# Substitutions in a nanobody against a Phyllobacterium DUF995 domain-containing protein

Target sequence: MAQDASWPTVTEEDLRKAITGTTLTGEVKAEPPFNFSEFLASDGKSRGKMIECCKPEQVVTKGMSYAGEWTLEKDSLCLTYEGEEQKICWRLQVKGDRFRMVDHQFGRVGEGQIRPGNPDNL

Starting nanobody, numbered sequentially along the chain: QVQLQESGGGLVQPGGSLRLSCAASGSNVDVPYMGWYRQPPGKQREWVATISNSGSLTYADSVKGRFAISRDNAKNTVYLQMNDLKPEDTAVYYCNALKNMRESWGQGTQVTVSS

Here is the predicted structure of the unmutated complex.
Amino acid sequence: MAQDASWPTVTEEDLRKAITGTTLTGEVKAEPPFNFSEFLASDGKSRGKMIECCKPEQVVTKGMSYAGEWTLEKDSLCLTYEGEEQKICWRLQVKGDRFRMVDHQFGRVGEGQIRPGNPDNL
Amino acid sequence: QVQLQESGGGLVQPGGSLRLSCAASGSNVDVPYMGWYRQPPGKQREWVATISNSGSLTYADSVKGRFAISRDNAKNTVYLQMNDLKPEDTAVYYCNALKNMRESWGQGTQVTVSS
């Protein structure tokens, strides 16, 4: 997928600096959308949660926690979840405290905020 | 990784009904989102319906009142009951699952609504 022109081009090193030790909190543009929070620990571990939605028009899911390992490969955030052999990668763009990511295989879009540390206690 | 297998497609006359099934398998079958998409001939794939693991149901406007999604957790299977079928419902129907930010898709089953 082509990079959104409103998002700056950044190096892998700048991406690593922007997301290491942070929590990506946002919305995946599924039908209907769902919320998530994903902590990217500095040791390469990840922990995430699909977040139950409170709005009447949104599909409510049970909270679901998951864990894995993350890496950066050029402009992509790649995650290997516990119990799975293959990684999944998202082309990642950052701008200030905001991010946008697009799934390599299916083009699913996630967007949200980069929050310092692990504020959701993941 | 969740693996998905659709069944139940076929040829049906306008006004008829079909029930699609999607069997889920793999190391973890408690999947937050399961649903159906369809791809009409020559068109982009479009969303049809979703059921969550809490039982919430959501439908595309074009199928509301005619289609019903349901889930049998004991069989790890999602169903799409399609009633009052119209020629515009002709498409390949795909089962979809979303877990751990990973999407899984079935191979699809053809539904053709024609006289």
């Amino acid at each position: 997928m082509a990079q959104d022109a409103s998002w700056p081009t950044v190096t892998e090193e700048d991406l690593r600096k922007a997301i290491t030790g942070t929590t990506l909190t946002g919305e995946v543009k599924a039908e209907p959308p769902f919320n998530f929070s994903e902590f990217l620990a500095s040791d390469g571990k990840s922990r995430g949660k699909m977040i139950e939605c409170c709005k009447p028009e949104q599909v409510v899911t049970k909270g679901m926690s998951y864990a894995g390992e993350w890496t950066l490969e050029k402009d992509s955030l790649c995650l290997t979840y516990e119990g799975e052999e293959q990684k999944i990668c998202w082309r990642l763009q950052v701008k200030g405290d905001r991010f946008r990511m697009v799934d390599h295989q299916f083009g699913r879009v996630g967007e949200g905020q980069i929050r310092p540390g692990n504020p959701d206690n993941l | 990784q969740v693996q998905l297998q659709e069944s139940g497609g076929g040829l049906v006359q306008p006004g008829g009904s079909l029930r699609l099934s999607c069997a889920a398998s793999g190391s973890n079958v408690d999947v937050p989102y399961m649903g159906w998409y369809r791809q009409p001939p020559g068109k982009q794939r479009e969303w049809v319906a979703t059921i969550s693991n809490s039982g919430s149901l959501t439908y595309a406007d074009s199928v509301k009142g005619r289609f019903a999604i349901s889930r049998d957790n004991a069989k790890n299977t999602v169903y799409l009951q399609m009633n009052d079928l119209k020629p515009e419902d002709t498409a390949v129907y795909y089962c979809n699952a979303l877990k751990n930010m990973r999407e899984s898709w079935g191979q699809g089953t053809q539904v053709t609504v024609s006289s």

All structures and changes in binding described here are computed, not measured.

## Y33G and L57I

Are Y33G and L57I affinity-enhancing, affinity-reducing or neutral? Together they are predicted to enhance affinity, and the variant becomes the parent sequence.

In CDR1, Tyr33 lies against the target's Pro32, Phe34, Val59 and Thr61 and hydrogen-bonds to its Pro33 backbone. Glycine merely grazes target Val60, and neither residue at CDR2 position 57 makes steady contact. The nanobody shifts: its Arg45 gains a salt bridge to target Glu31, and its Trp47 moves from that glutamate to target Pro56. Removing the ring may permit a better seating, though neither substitution is tested alone.

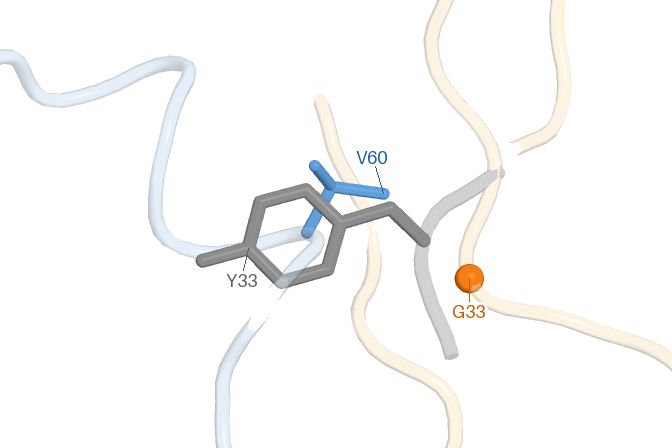
Y33G near target Val60, with the old binder laid onto the new pose, the old side chain gray, the new residue orange and the target blue. These views use one predicted model apiece and draw its polar contacts as dashes; the discussion ignores those that don't recur across predictions.

## N28L and T58Y

Do N28L and T58Y undermine what the parent sequence does well? Yes, predicted binding falls sharply.

CDR1 position 28 has no steady contact before or after. In CDR2, Thr58 hydrogen-bonds to the target's Pro56 backbone and nestles against its Pro56 and Val59, whereas tyrosine reaches target Pro32 and Glu52. The nanobody moves and loses its Arg45 salt bridge. The ring may be too large for threonine's place beside the target helix.

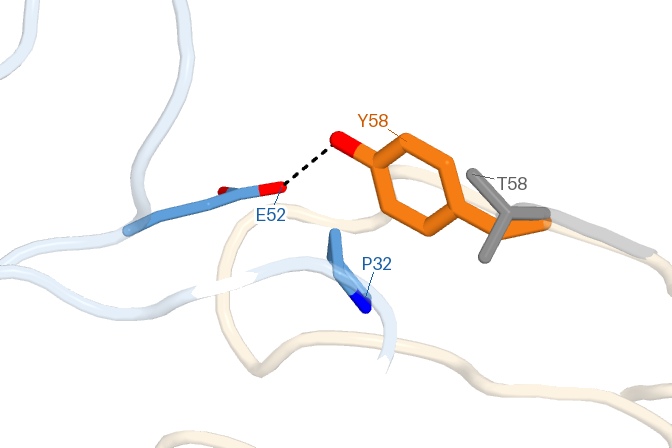
T58Y with target Pro32 and Glu52, the old binder laid onto the new pose.

## M34E and S54R

Is the variant with M34E and S54R worth pursuing? No, it is predicted to bind far worse.

CDR1 Met34 brushes target Val60, and glutamate loses that touch. At CDR2 position 54, serine skims target Lys62, while arginine skims both Lys62 and Gly63. These small changes explain little. Residue 34 usually points into a nanobody's core, where charge is costly, and arginine may repel the target's lysine.

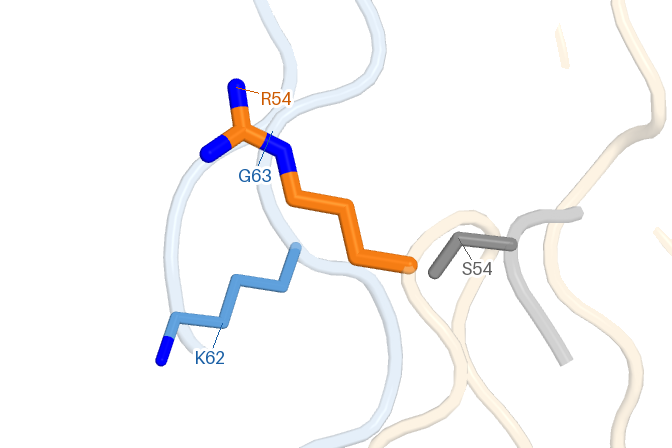
S54R beside target Lys62 and Gly63.

## N96G

Does N96G raise binding? It does not; it greatly lowers predicted binding.

Asn96, at the base of CDR3, hydrogen-bonds to the backbone of target Glu31. With glycine, no reliable arrangement of the complex emerges. Losing the amide removes that bond and may also loosen CDR3, since glycine makes a backbone more flexible.

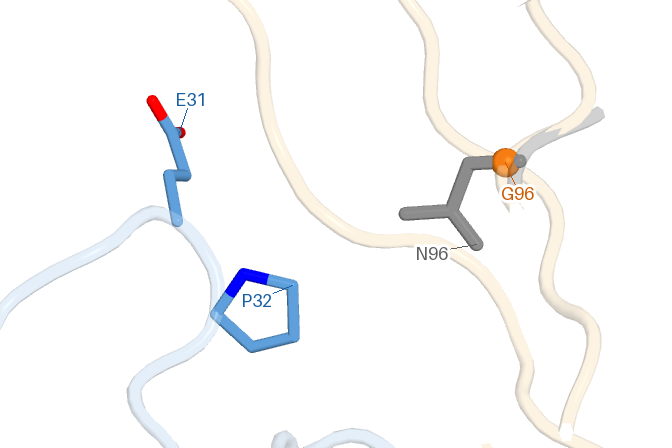
N96G with target Glu31 and Pro32.

## N100I and R102N

How do N100I and R102N affect binding? Unfavourably: predicted binding suffers badly.

In CDR3, Asn100 rests against target Tyr81 and hydrogen-bonds to target Glu84. Arg102 forms a salt bridge with the same glutamate, hydrogen-bonds to the target's Gln86 backbone and leans on its Ile88. The variant adopts a different pose, with Ile100 among the target's Phe34, Phe36, Met50, Tyr66 and Tyr81, and Asn102 making no steady contact. The new hydrophobic contacts apparently cannot make up for the polar links lost.

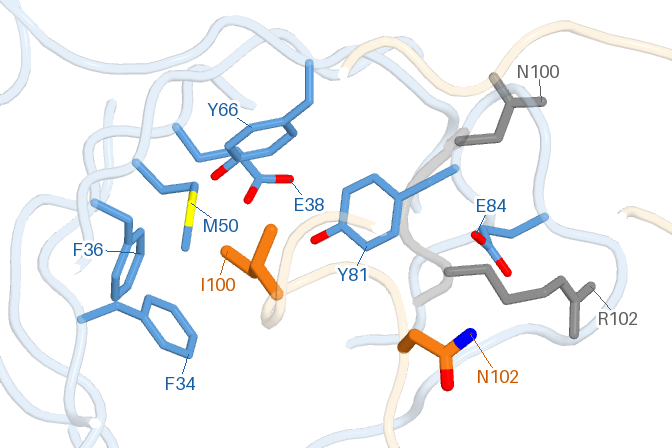
N100I and R102N with target Phe34, Tyr66, Tyr81 and Glu84, the old binder laid onto the new pose.

## S27D

Does S27D enhance affinity, reduce it or leave it alone? It reduces predicted affinity substantially.

CDR1 Ser27 has no steady target contact, and aspartate only grazes target Gly83. Elsewhere, binder Thr58 loses target Val59, and binder Leu98 trades target Met64 for Met50. The contacts do not explain so large a drop, although the target's Glu82, Glu84 and Glu85 could repel an acid approaching their loop.

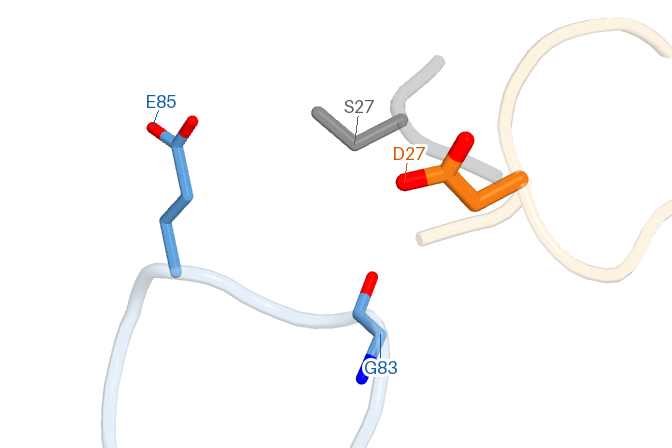
S27D near target Gly83 and Glu85.

## T58D and K99Y

Do T58D and K99Y undermine the parent sequence's hold on the target? Yes, the modelled hold is much weaker.

Aspartate at 58 keeps none of threonine's contacts with target Pro56 and Val59, and binder Trp47 also loses target Pro56 and Glu57. CDR3 position 99 stays peripheral, with lysine brushing target Met64 and Glu84, and tyrosine brushing Met50 and Glu84. Aspartate lacks threonine's methyl group and brings negative charge near target Glu57, which may release the helix, though the tyrosine could contribute.

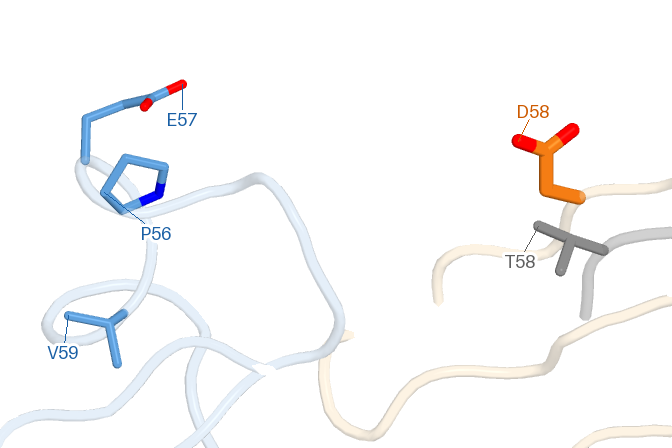
T58D with target Pro56, Glu57 and Val59.

## S52Y and N100R

Are S52Y and N100R worth pursuing? No, predicted binding is far worse.

CDR2 Ser52 lightly touches the target's Val59, Val60 and Lys62, while binder Asn100 sits against target Tyr81 and Glu84. With both enlarged, the complex cannot be modelled with confidence. Arginine might seem a natural partner for that glutamate, but either bulky newcomer could crowd the interface.

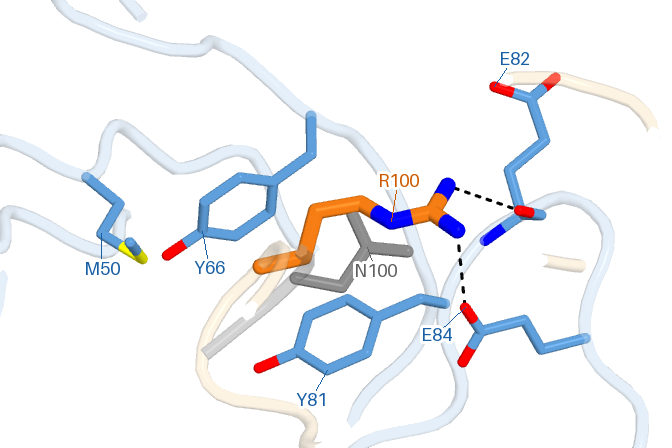
N100R with target Met50, Tyr66, Tyr81, Glu82 and Glu84.

## N28K

Does N28K raise binding? It does not; predicted binding is essentially flat, and the parent sequence stays.

CDR1 Asn28 makes no steady contact, and lysine just reaches target Gly83. Binder Asn100 loses its close fit against target Glu84. This edge position seems to tolerate a positive charge without gaining a salt bridge from it.

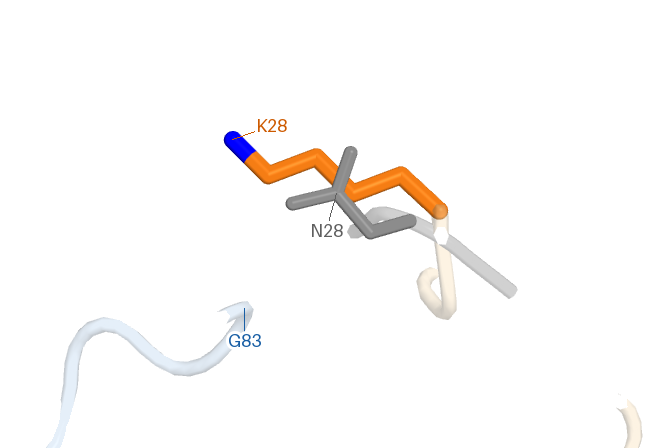
N28K near target Gly83.

## S52N

What is the effect of S52N on binding? It is unfavourable: predicted binding declines.

Asparagine settles against target Thr61, where serine only skims the neighbouring residues. However, binder Thr50 loses its fit against target Val60, and binder Thr58 loses target Val59. Even a modestly larger side chain may push CDR2 away from these valines, which would also fit the earlier result with tyrosine.

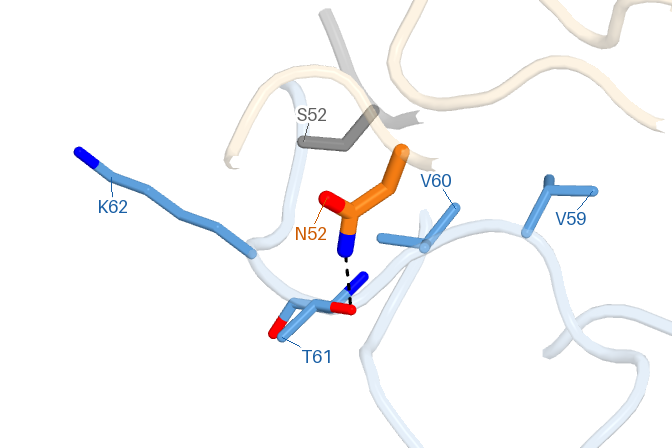
S52N with target Val59, Val60, Thr61 and Lys62.

## T50I

Is T50I affinity-enhancing, affinity-reducing or neutral? It is predicted to be strongly affinity-reducing.

CDR2 Thr50 lies against target Val59 and Val60, so a more hydrophobic residue looks reasonable. Yet the nanobody shifts, placing Ile50 against target Glu52 and Cys53 and taking binder Trp47 off target Pro56 and Glu57. Threonine's compact size or its hydroxyl probably matters more than added hydrophobic surface.

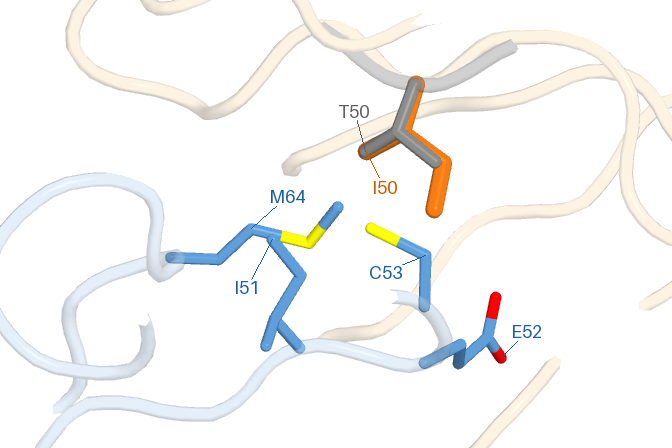
T50I with target Ile51, Glu52, Cys53 and Met64, the old binder laid onto the new pose.

## L98I and E103R

Do L98I and E103R undermine the parent sequence's interface? Yes, predicted binding drops steeply.

In CDR3, Leu98 fits against the target's Phe34, Val60 and Met64, and Glu103 forms a salt bridge with target Arg108. The variant finds no dependable binding position. Isoleucine branches closer to the backbone and may fit poorly, while Arg103 would face another positive charge. Either could be responsible.

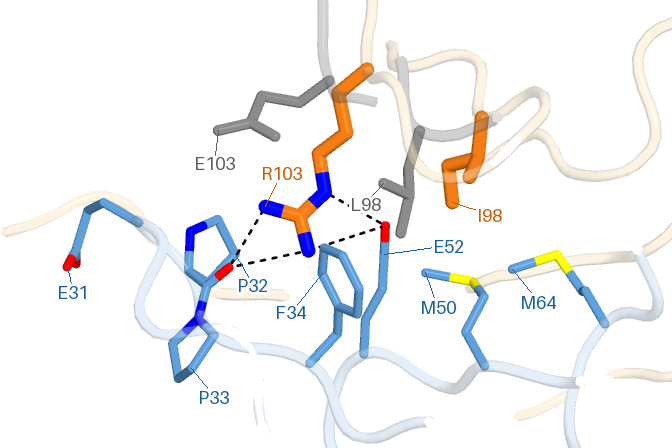
L98I and E103R with target Glu31, Phe34, Met50 and Met64.

## N53Y and S54V

Does the variant with N53Y and S54V merit pursuing? No, it is expected to bind far worse.

Both CDR2 residues lightly touch target Lys62, and Asn53 also brushes target Met64. After substitution, the nanobody's placement is uncertain. Such faint contacts do not account for the loss; larger, less polar residues may distort the CDR2 turn.

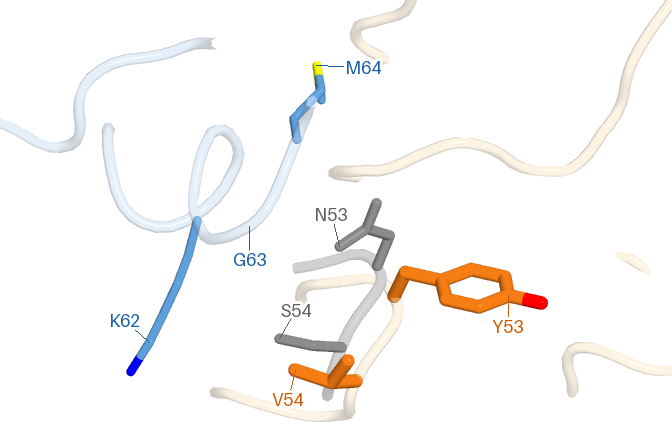
N53Y and S54V with target Lys62, Gly63 and Met64, the variant laid onto the earlier design's pose.

## N100D

Does N100D raise binding? No, it lowers predicted binding severely, leaving no trustworthy model of the complex.

Aspartate is nearly the size of asparagine, so bulk is an unlikely cause. The amide of binder Asn100 can donate a hydrogen bond to target Glu84, whereas a carboxylate cannot and would repel it. Together with the isoleucine and arginine variants, this suggests a need for a compact, neutral donor.

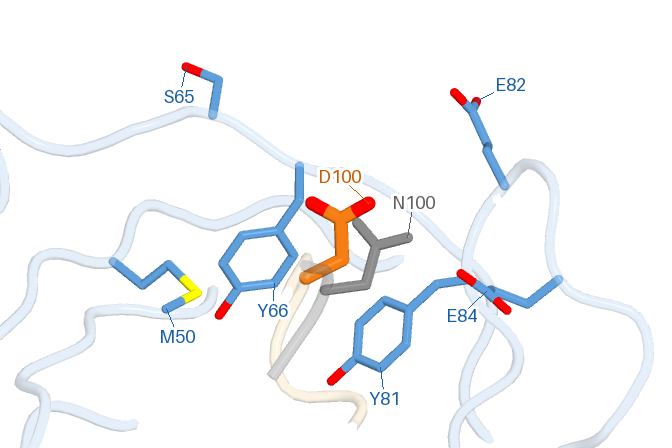
N100D with target Tyr66, Tyr81, Glu82 and Glu84.

## K99Y and R102T

How does binding respond to K99Y and R102T? Unfavourably: it is predicted to suffer greatly, and no convincing complex emerges.

Binder Lys99 has only glancing contacts, but Arg102 engages the target's Glu84, Gln86 and Ile88. Threonine has neither the reach nor the charge to replace it. The pair also removes two positive charges near an acidic target loop, so the loss cannot be assigned to one substitution.

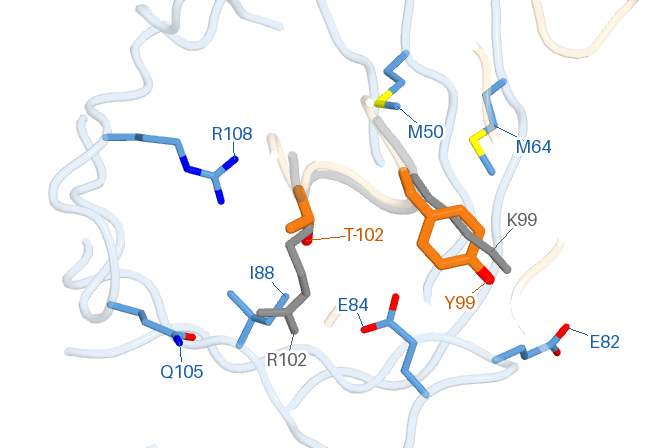
K99Y and R102T with target Met64, Glu82, Glu84 and Ile88.

## S56T and L98N

Do S56T and L98N enhance affinity, reduce it or make no difference? They markedly reduce predicted affinity, and the binding position becomes uncertain.

CDR2 Ser56 only skims target Val59 and Lys62, and threonine adds a methyl group. Asparagine at 98 replaces a leucine lying against target Phe34, Val60 and Met64. A polar amide on that hydrophobic surface is the likelier problem, although it is not tested alone.

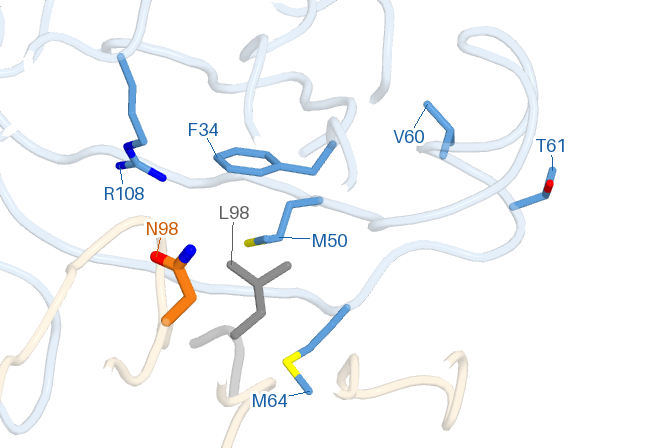
L98N with target Phe34, Met50, Val60 and Met64.

## S27G and M101V

Do S27G and M101V undermine what the parent sequence achieves? Yes, predicted binding is much poorer.

Binder position 27 makes no steady contact either way. CDR3 Met101 reaches among the target's Phe34, Phe36, Met50, Tyr66 and Tyr81. Valine loses Phe36 but keeps the rest, along with a backbone hydrogen bond to target Arg108, while binder Leu98 loses target Val60. The shorter side chain may underfill this aromatic pocket, and glycine may unsettle CDR1.

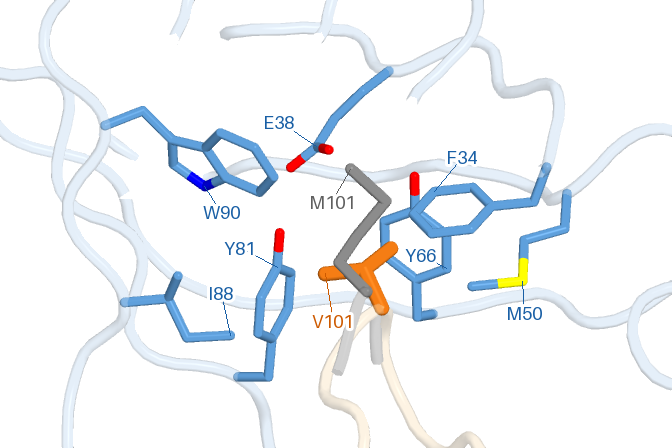
M101V with target Phe34, Met50, Tyr66, Tyr81 and Trp90.

## E103I

Is E103I worth pursuing? Yes, it is predicted to bind better, and it is carried forward.

CDR3 position 103 gives up its salt bridge with target Arg108, and isoleucine rests against target Phe34 instead. Binder Leu98 adds target Met50 and binder Asn100 adds target Tyr66, although Met101 loses its backbone bond to target Arg108 and Arg102 leaves target Ile88. Covering hydrophobic surface appears to be worth more than the salt bridge. The earlier loss with arginine here therefore probably reflects its positive charge or the accompanying L98I.

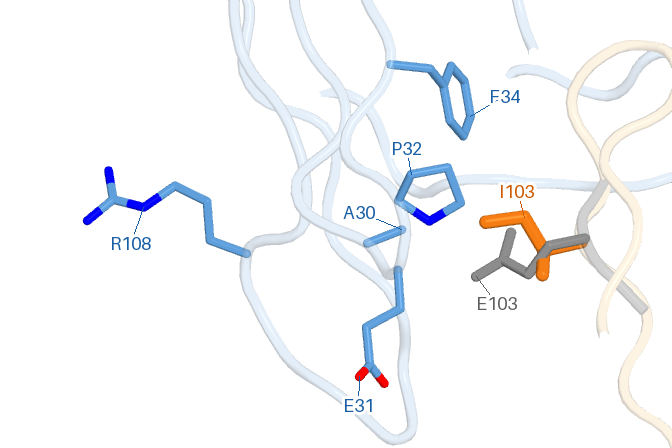
E103I with target Glu31, Pro32, Phe34 and Arg108.

## What this target wants from a binder

The best design carries Y33G, L57I and E103I. It has a confidently modelled interface and is predicted to bind far better than the starting nanobody.

Final sequence: QVQLQESGGGLVQPGGSLRLSCAASGSNVDVPGMGWYRQPPGKQREWVATISNSGSITYADSVKGRFAISRDNAKNTVYLQMNDLKPEDTAVYYCNALKNMRISWGQGTQVTVSS

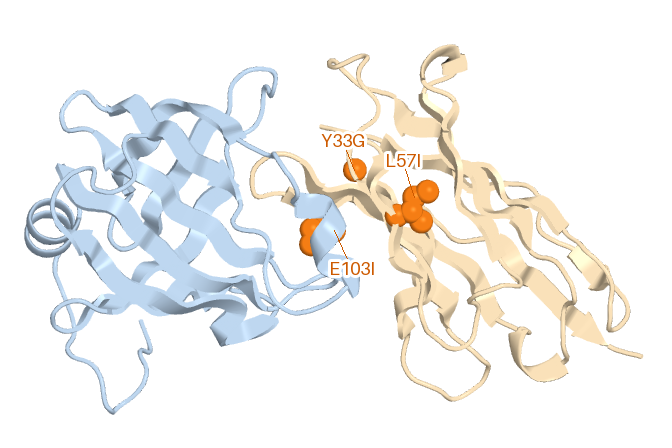
The whole final complex, with the target pale blue, the binder pale orange and side chains that differ from the start as orange spheres.

The predictions favor a hydrophobic CDR3 centred on target Phe34. Binder Leu98 and Ile103 cover that ring, and the long, flexible Met101 reaches further to target Phe36, Tyr66, Tyr81 and Trp90. Around them, the binder's neutral amide at 100 and arginine at 102 hold target Glu84. Binder Asn96 bonds to the backbone of target Glu31, whose side chain pairs with framework Arg45, with framework Tyr37 and Trp105 alongside.

Along the target's helix from Pro56 to Thr61, the predictions favor small polar binder residues, namely Thr50, Ser52 and Thr58, next to framework Trp47. Glycine at binder position 33, tested only with Ile57, seems to leave room for this seating.

They disfavor extra bulk in CDR2, acids at binder positions 27 and 100, and removal of the Asn96 side chain. Less certainly, since the evidence comes from paired substitutions, they argue against replacing binder Leu98, Met101 or Arg102.